Target, a bacterial DUF427 domain-containing protein: MTTATWNGTVIAESDDIVTVEGNAYFPRASVREDVLRPSGTHTVCPWKGTASYLSLEVDGQVNTDAAWFYPEPKDAAKEITDRVAFWKGVEVR

Starting nanobody, numbered sequentially along the chain: QLQLVESGGGLVQAGGSMRLSCAASRNSGINVAGWHRQAPGKQRELVAKIFDGYILYADSVKGRFTISRDNTKNTVYLQMNSLKVEDTAVYYCAAYFDPGDPGYWGQGTQVTVSS

A model of the two together, with the target as the first chain:
């Protein structure tokens, strides 16, 4: 069982983790929807595709662009389809 | 393909300052960049990372080093102040495809801090 915690709150929990480049990708369904906020930030990876970002909001505090995911991953990265990774102080154990 | 070239390294006395530059060969649209370093016999470690306005520093350099970016020049900088002998390393610039993926690396620039 792997958990993602930010600001003392568990925001995702799953047994079904895919690890790519040392980053844990959680199934989107395992992430608490009530803490997710939309973002217009995107970055491009030549082999994974275009990453979209989400902000986290917990107890009135916002962690801008602390989550990323690939909504339309390229073939080489199909294993991370519908999965979310975290950074910016989100602790994954 | 995108190339990153570090410059500004060299020899400096402890307590001194040095500024490293990392020039990208073109505007890549990559907005995540960072500096890593590798001392002899050690693993490469993160020094600083910048993403949009968010900046992360390793604890060992916090308060002494400053990362910054000039998008008009496709250049990322590392200002190093109050240098210590322990800061001696080859410094590598990285451009990230996403926050967890340093996709491009420079060839490195040597920084040597003498006592």
């Amino acid at each position: 069982m792997t958990t993602a915690t930010w600001n003392g709150t568990v925001i995702a929990e799953s047994d079904d983790i895919v690890t790519v480049e040392g980053n844990a990708y959680f199934p989107r369904a395992s992430v608490r929807e009530d803490v997710l906020r939309p973002s217009g930030t995107h970055t491009v990876c030549p082999w994974k595709g275009t990453a979209s970002y989400l902000s986290l909001e917990v107890d009135g505090q916002v962690n801008t662009d602390a989550a990323w995911f690939y909504p339309e991953p390229k073939d080489a990265a199909k294993e991370i389809t519908d999965r979310v990774a975290f950074w910016k102080g989100v602790e994954v154990r | 393909q995108l190339q990153l070239v570090e410059s500004g390294g060299g020899l400096v006395q402890a307590g001194g300052s040095m500024r490293l530059s990392c020039a990208a060969s073109r505007n890549s649209g990559i907005n995540v960049a960072g500096w890593h370093r590798q001392a002899p016999g050690k693993q490469r470690e993160l020094v600083a990372k910048i993403f949009d306005g968010y900046i992360l520093y390793a604890d060992s350099v916090k308060g002494r080093f400053t990362i910054s970016r000039d998008n008009t020049k496709n250049t990322v900088y590392l200002q190093m102040n109050s240098l210590k002998v322990e800061d001696t390393a080859v410094y590598y610039c990285a451009a990230y495809f996403d926050p967890g993926d340093p996709g491009y690396w420079g060839q490195g620039t040597q920084v040597t801090v003498s006592s």

All structures and binding effects described here were computed, and none should be taken as established until tested by experiment.

## Variant 1: P99->D

The mutation P99->D, in CDR3 of the binder, sharply decreased predicted affinity relative to the starting design, the first incumbent. The proline had rested against the target's aromatic residues Y53, W68 and W87, whereas the aspartate variant could not be placed reliably on the target. A proline ring pairs well with aromatic faces, and a carboxylate would probably be costly to bury among them.

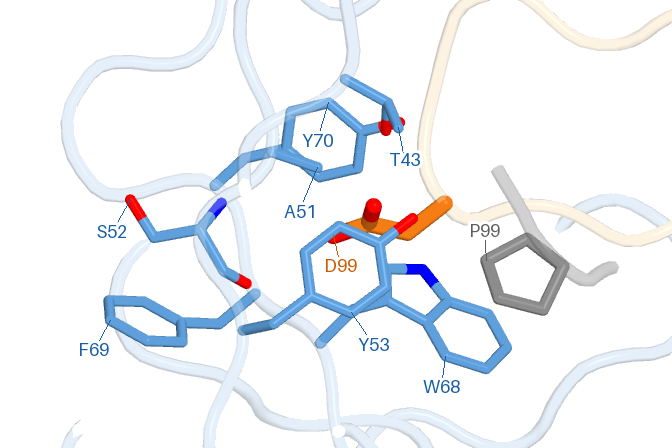
Binder mutation P99->D laid onto the incumbent's pose, with the old side chain in gray, the new one in orange and target residues, including Y53, W68 and Y70, in blue. Dashes in these pictures mark polar contacts in a single prediction; the text counts only contacts that most of the models share.

## Variant 2: P99->H

P99->H was predicted to be very harmful. No dependable binding mode emerged to replace the proline's contacts with target Y53, W68 and W87. Histidine can stack with aromatic rings, but it is larger and more polar than proline and does not restrain the backbone in the same way, any of which may have mattered.

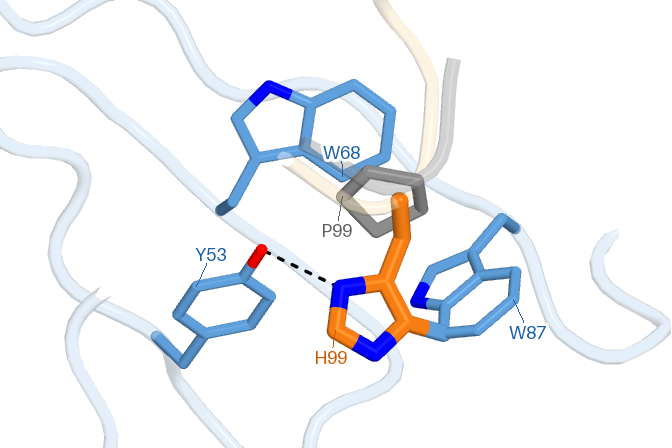
Binder mutation P99->H beside target Y53, W68 and W87.

## Variant 3: P99->T

The predicted effect of P99->T was negative, though less severe than that of aspartate or histidine. The variant's position on the target was again uncertain. Threonine is uncharged and close to proline in size, which may explain the smaller penalty, but it lacks the ring that had fitted against the target's aromatic cluster. The binder kept P99.

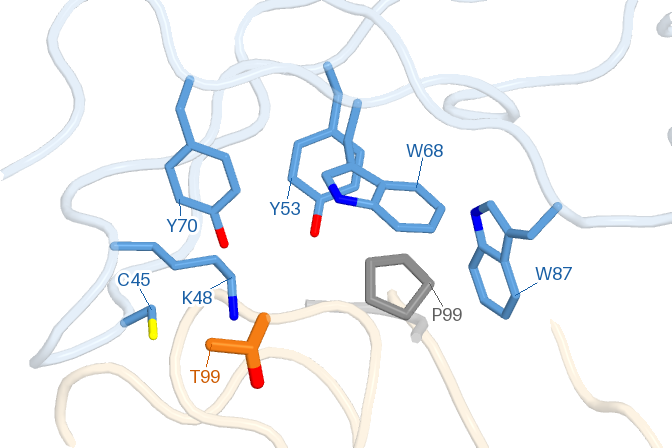
Binder mutation P99->T superimposed on the incumbent's pose, near target Y53, W68, Y70 and W87.

## Variant 4: Y54->F

In the binder's CDR2, Y54->F left predicted affinity essentially unchanged. Tyrosine had lain against target W87 and K88, and phenylalanine retained only the contact with K88. The hydroxyl and this residue's contact with W87 therefore appeared dispensable, at least while an aromatic ring remained. The mutation was not carried forward.

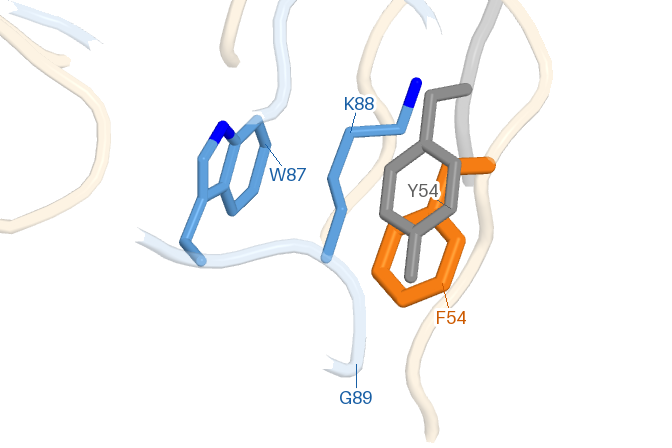
Binder mutation Y54->F next to target W87, K88 and G89.

## Variant 5: F97->D

Predicted affinity decreased steeply with the CDR3 mutation F97->D. In the incumbent, the phenylalanine packed against target C45 and P46 while its backbone formed a hydrogen bond with target T43. The variant gave no trustworthy model of the complex. Aspartate could in principle make the same backbone bond, so the likelier cause was the exchange of a nonpolar ring for a charge beside a hydrophobic patch.

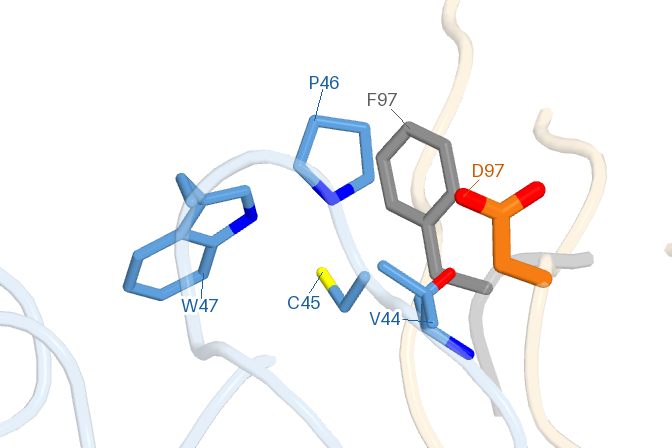
Binder mutation F97->D with target V44, C45, P46 and W47.

## Variant 6: N31->D and Y54->H

Together, N31->D in CDR1 and Y54->H in CDR2 were predicted to be harmful. Binder N31 had only grazed target T43, and binder Y54 had contacted target W87 and K88. With both changed, the binding geometry was poorly defined. The added negative charge or the smaller, more polar ring could have been responsible, but neither mutation was tried alone.

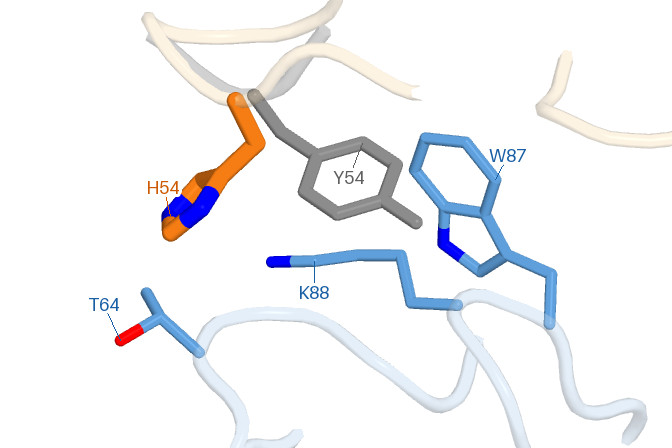
Binder mutation Y54->H near target T64, W87 and K88.

## Variant 7: N31->R

N31->R increased predicted affinity, and this variant became the incumbent. Where the binder's asparagine had scarcely reached target T43, arginine packed against it. Arginine carries its charge at the end of a long, flexible chain, and that extra reach probably allowed CDR1 to meet the target strand more fully. No salt bridge was seen for the new residue.

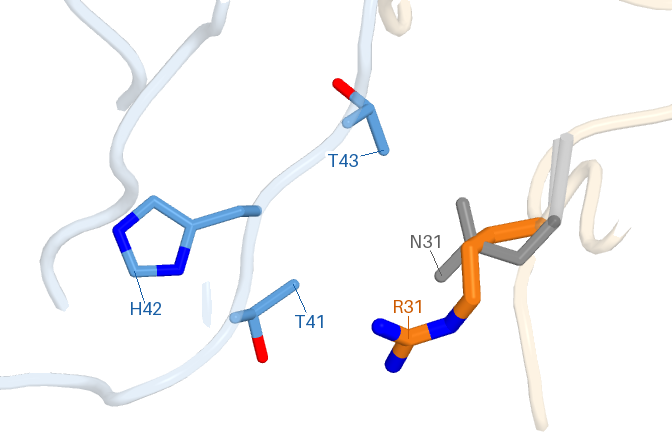
Binder mutation N31->R alongside target T41, H42 and T43.

## Variant 8: F97->Q

Against the new incumbent, F97->Q had a strongly negative predicted effect. The phenylalanine's contacts with target T43, C45 and P46 gave way to an unresolved binding mode. Because glutamine is neutral, charge alone was unlikely to explain the earlier result with aspartate. Both outcomes were consistent with a need for a sizeable nonpolar side chain at binder position 97.

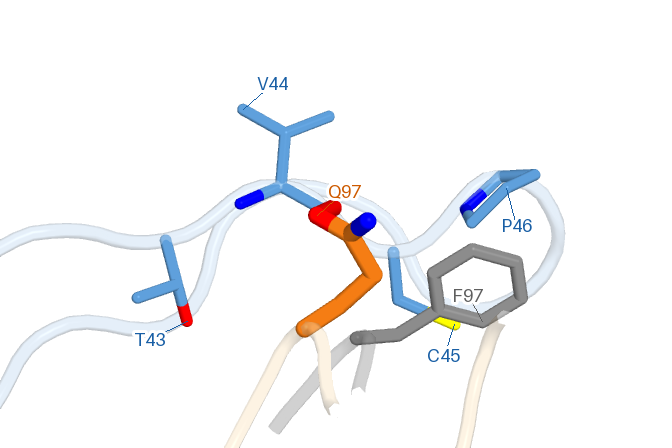
Binder mutation F97->Q beside target T43, V44, C45 and P46.

## Variant 9: F97->D and P99->D

Combining F97->D with P99->D greatly decreased predicted affinity. The binder gave up both the ring that covered target C45 and P46 and the one that sat against target Y53, W68 and W87, and no convincing complex was obtained. Each mutation had been damaging alone. Together they also crowded more negative charge into a loop that already held D98 and D101.

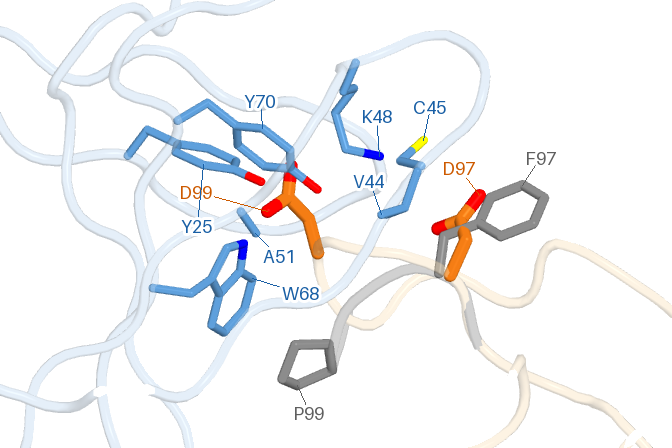
Binder mutations F97->D and P99->D laid onto the incumbent's pose, with target residues including V44, C45, K48, W68 and Y70.

## Variant 10: R31->S and Y54->E

The pair R31->S and Y54->E was predicted to be highly harmful. The incumbent's R31 had leaned on target T43 and its Y54 on target W87 and K88, while the variant had no well-defined placement. Serine may have been too short to reach T43. Glutamate might have paired with K88, but it removed the aromatic surface. The shares of the two mutations could not be separated.

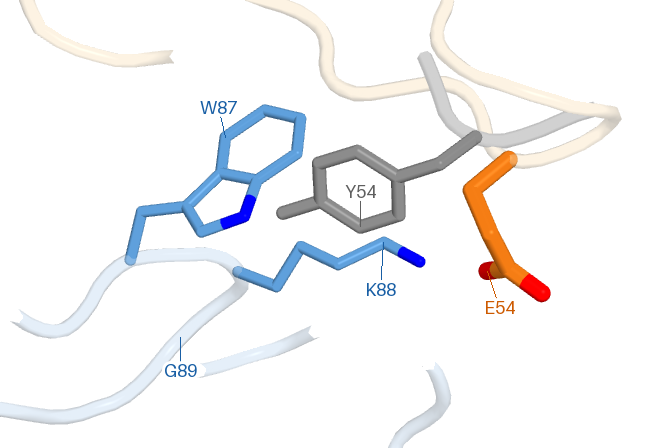
Binder mutation Y54->E with target W87, K88 and G89.

## Variant 11: I30->N

I30->N, in the binder's CDR1, was predicted to be harmless but brought no gain. Neither isoleucine nor asparagine made a persistent contact with the target, which probably explained why a change from nonpolar to polar mattered so little. The incumbent was retained.

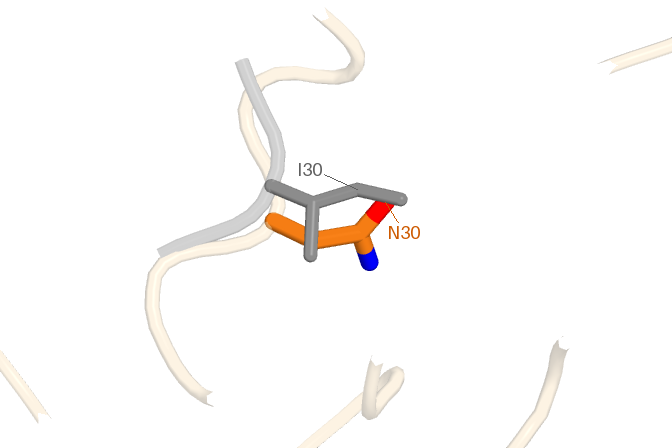
Binder mutation I30->N, with no target residue close enough to be drawn.

## Variant 12: R31->F and P99->D

A large decrease in predicted affinity followed when R31->F was paired with P99->D. The original residues had engaged target T43 and the aromatic cluster, respectively, and the variant's contacts could not be assigned with confidence. P99->D had caused a large loss by itself, so this result said little about phenylalanine at binder position 31.

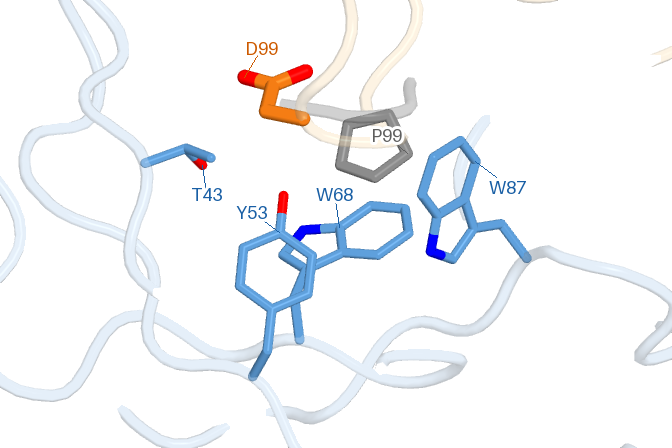
Binder mutation P99->D among target T43, Y53, W68 and W87.

## Variant 13: D98->S

The predicted effect of D98->S in CDR3 was strongly negative. Binder D98 had formed a salt bridge with target K48, hydrogen-bonded to target Y70 and packed against target W68. With serine, the binder found no reliable orientation. Removing the charge should have eased any repulsion from nearby target E21, but the carboxylate's favorable interactions apparently counted for much more.

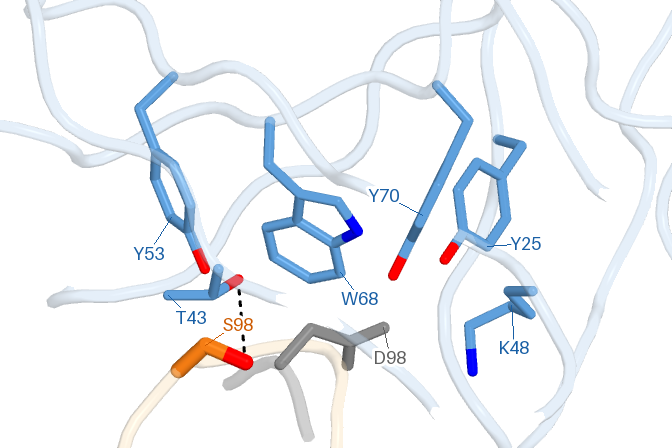
Binder mutation D98->S with target residues including K48, W68 and Y70.

## Variant 14: F51->K and P99->L

F51->K in CDR2 and P99->L in CDR3 were jointly predicted to be very harmful. In the incumbent, F51 lay against target D65 and W87, and P99 against the aromatic cluster. The modelled complex was too uncertain to show whether lysine paired with D65. Loss of the phenyl ring or a poor fit of the bulkier leucine could each have contributed, and neither was isolated.

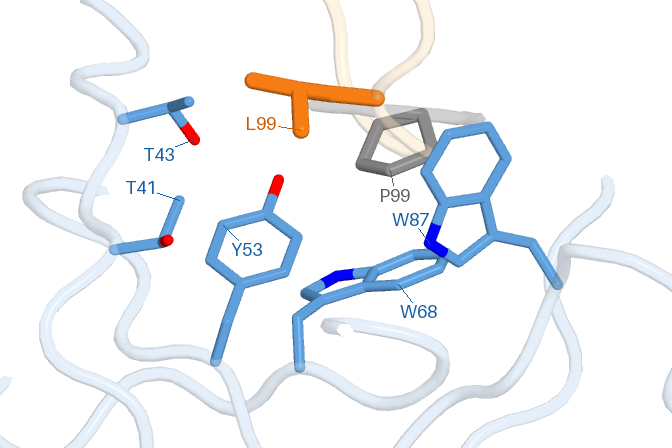
Binder mutation P99->L near target T41, T43, Y53, W68 and W87.

## Variant 15: R31->I

R31->I decreased predicted affinity by a wide margin. Arginine had packed against target T43, whereas the isoleucine variant could not be positioned with any certainty. A branched, purely nonpolar side chain may suit this polar stretch of the target less well than a long, flexible one, although the contact with T43 hardly explained the size of the loss.

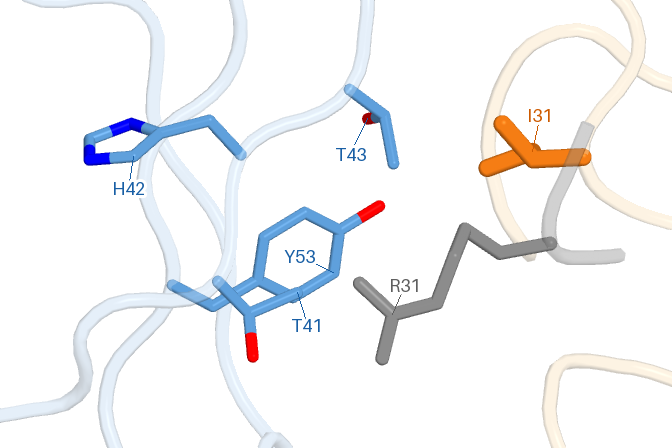
Binder mutation R31->I beside target T41, H42, T43 and Y53.

## Variant 16: I30->N and F51->Y

The combination of I30->N and F51->Y was predicted to be helpful, and both mutations passed into the new incumbent. Tyrosine preserved the phenylalanine's packing against target D65 and W87, added a hydrogen bond to D65 and also contacted target K88. Binder position 30 still had no lasting contact with the target.

Since I30->N alone had been neutral on the same background, F51->Y was the probable source of the gain. Tyrosine suited the site chemically, offering a hydroxyl to the target's aspartate without giving up the ring beside its tryptophan.

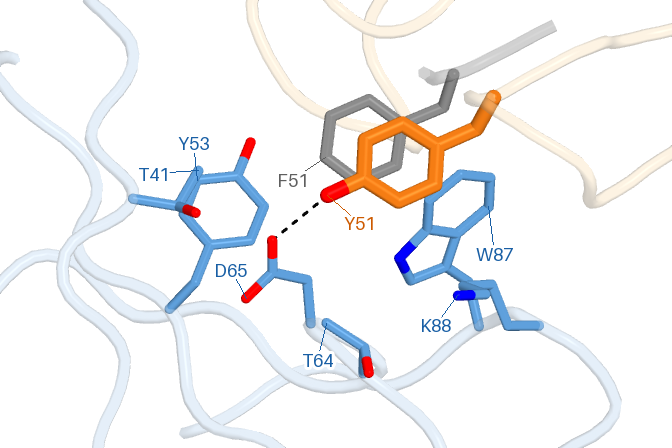
Binder mutation F51->Y with target residues including D65, W87 and K88.

## Variant 17: D98->R

With D98->R, predicted affinity decreased drastically. The incumbent's aspartate had held a salt bridge to target K48 and hydrogen bonds to target W68 and Y70, and the arginine variant yielded no credible binding mode. Although arginine might have been attracted to target E21, it would also have brought a bulky positive group toward K48. As with serine, the result pointed to a need for the carboxylate.

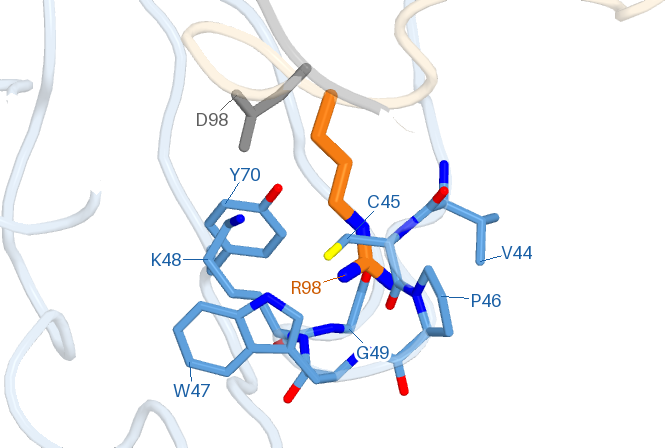
Binder mutation D98->R overlaid on the incumbent's pose, with target residues including W47, K48 and Y70.

## Variant 18: D101->W

D101->W, in the binder's CDR3, had a large negative predicted effect. Tryptophan maintained the aspartate's contact with target E21 and removed the pairing of like charges there, but the salt bridge to target K48 was lost. This suggested that attraction to K48 outweighed repulsion from E21, though the bulk of the indole may have added to the penalty.

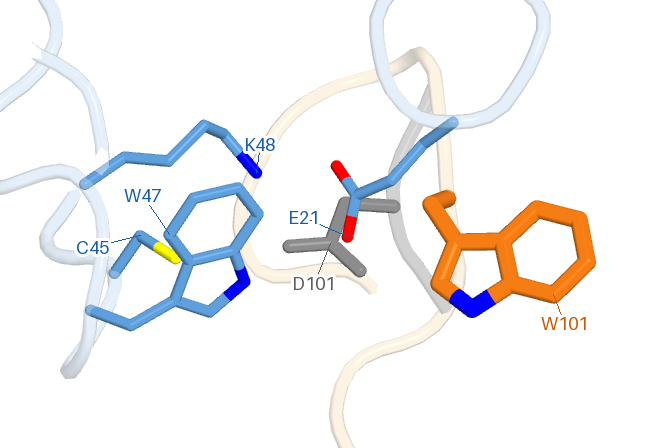
Binder mutation D101->W next to target E21, C45, W47 and K48.

## Variant 19: A33->M

A33->M, in CDR1, greatly increased predicted affinity and was carried forward. Neither alanine nor methionine touched the target consistently. Elsewhere, binder N30 gained a hydrogen bond to the backbone of target H42, and binder Y51 lost its contact with target K88. The longer side chain may have filled space within the nanobody and settled CDR1 in a more favorable position, but the contacts alone did not account for so large a gain.

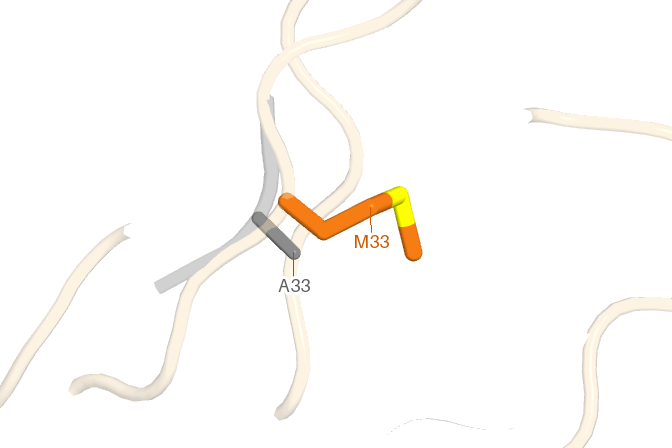
Binder mutation A33->M, with no target residue near enough to be shown.

## The best design and the target's preferences

Variant 19 ranked highest overall: QLQLVESGGGLVQAGGSMRLSCAASRNSGNRVMGWHRQAPGKQRELVAKIYDGYILYADSVKGRFTISRDNTKNTVYLQMNSLKVEDTAVYYCAAYFDPGDPGYWGQGTQVTVSS

It carried I30->N, N31->R, A33->M and F51->Y. Its predicted affinity was far higher than that of the starting design, and its interface was modelled with confidence.

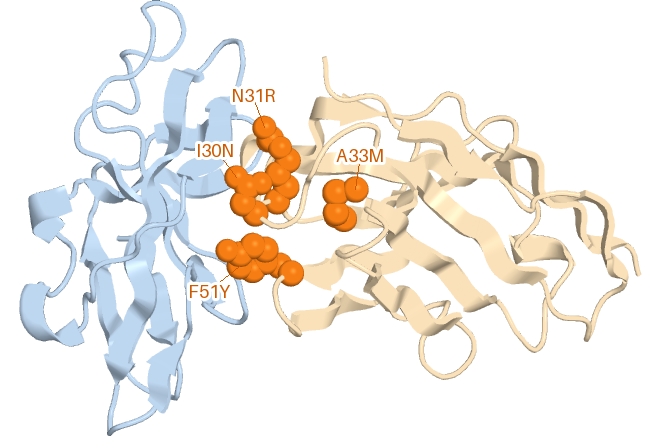
The whole final complex, with the target in pale blue, the binder in pale orange and the side chains that differ from the start as orange spheres.

The predictions favored a CDR3 that combined nonpolar packing with acidic side chains. Binder position 97 did best with phenylalanine against target C45 and P46, and position 99 with proline against target Y53, W68 and W87. Aspartate was preferred at binder positions 98 and 101, where both formed salt bridges with target K48 despite the nearby E21, and D98 also hydrogen-bonded to target W68 and Y70. Backbone hydrogen bonds linked binder F97 to target T43 and binder G100 to target N23.

In CDR2, the predictions favored aromatic residues around target W87, which binder V32 and K49 also contacted. Tyrosine appeared best at position 51, where it could bond to target D65, while tyrosine and phenylalanine served about equally at position 54. In CDR1, they favored methionine at position 33, apparently for an indirect reason, and arginine at position 31. In the final model, R31 hydrogen-bonded to the backbone of target V44 and N30 to that of target H42, although asparagine at position 30 had shown no benefit alone.

The changes to avoid, by these predictions, were polar or charged replacements for binder F97 or P99, removal of the negative charge at D98 or D101, and isoleucine in place of R31. Charged residues at positions 51 and 54 appeared only in unfavorable double mutants, so the evidence against them was weaker.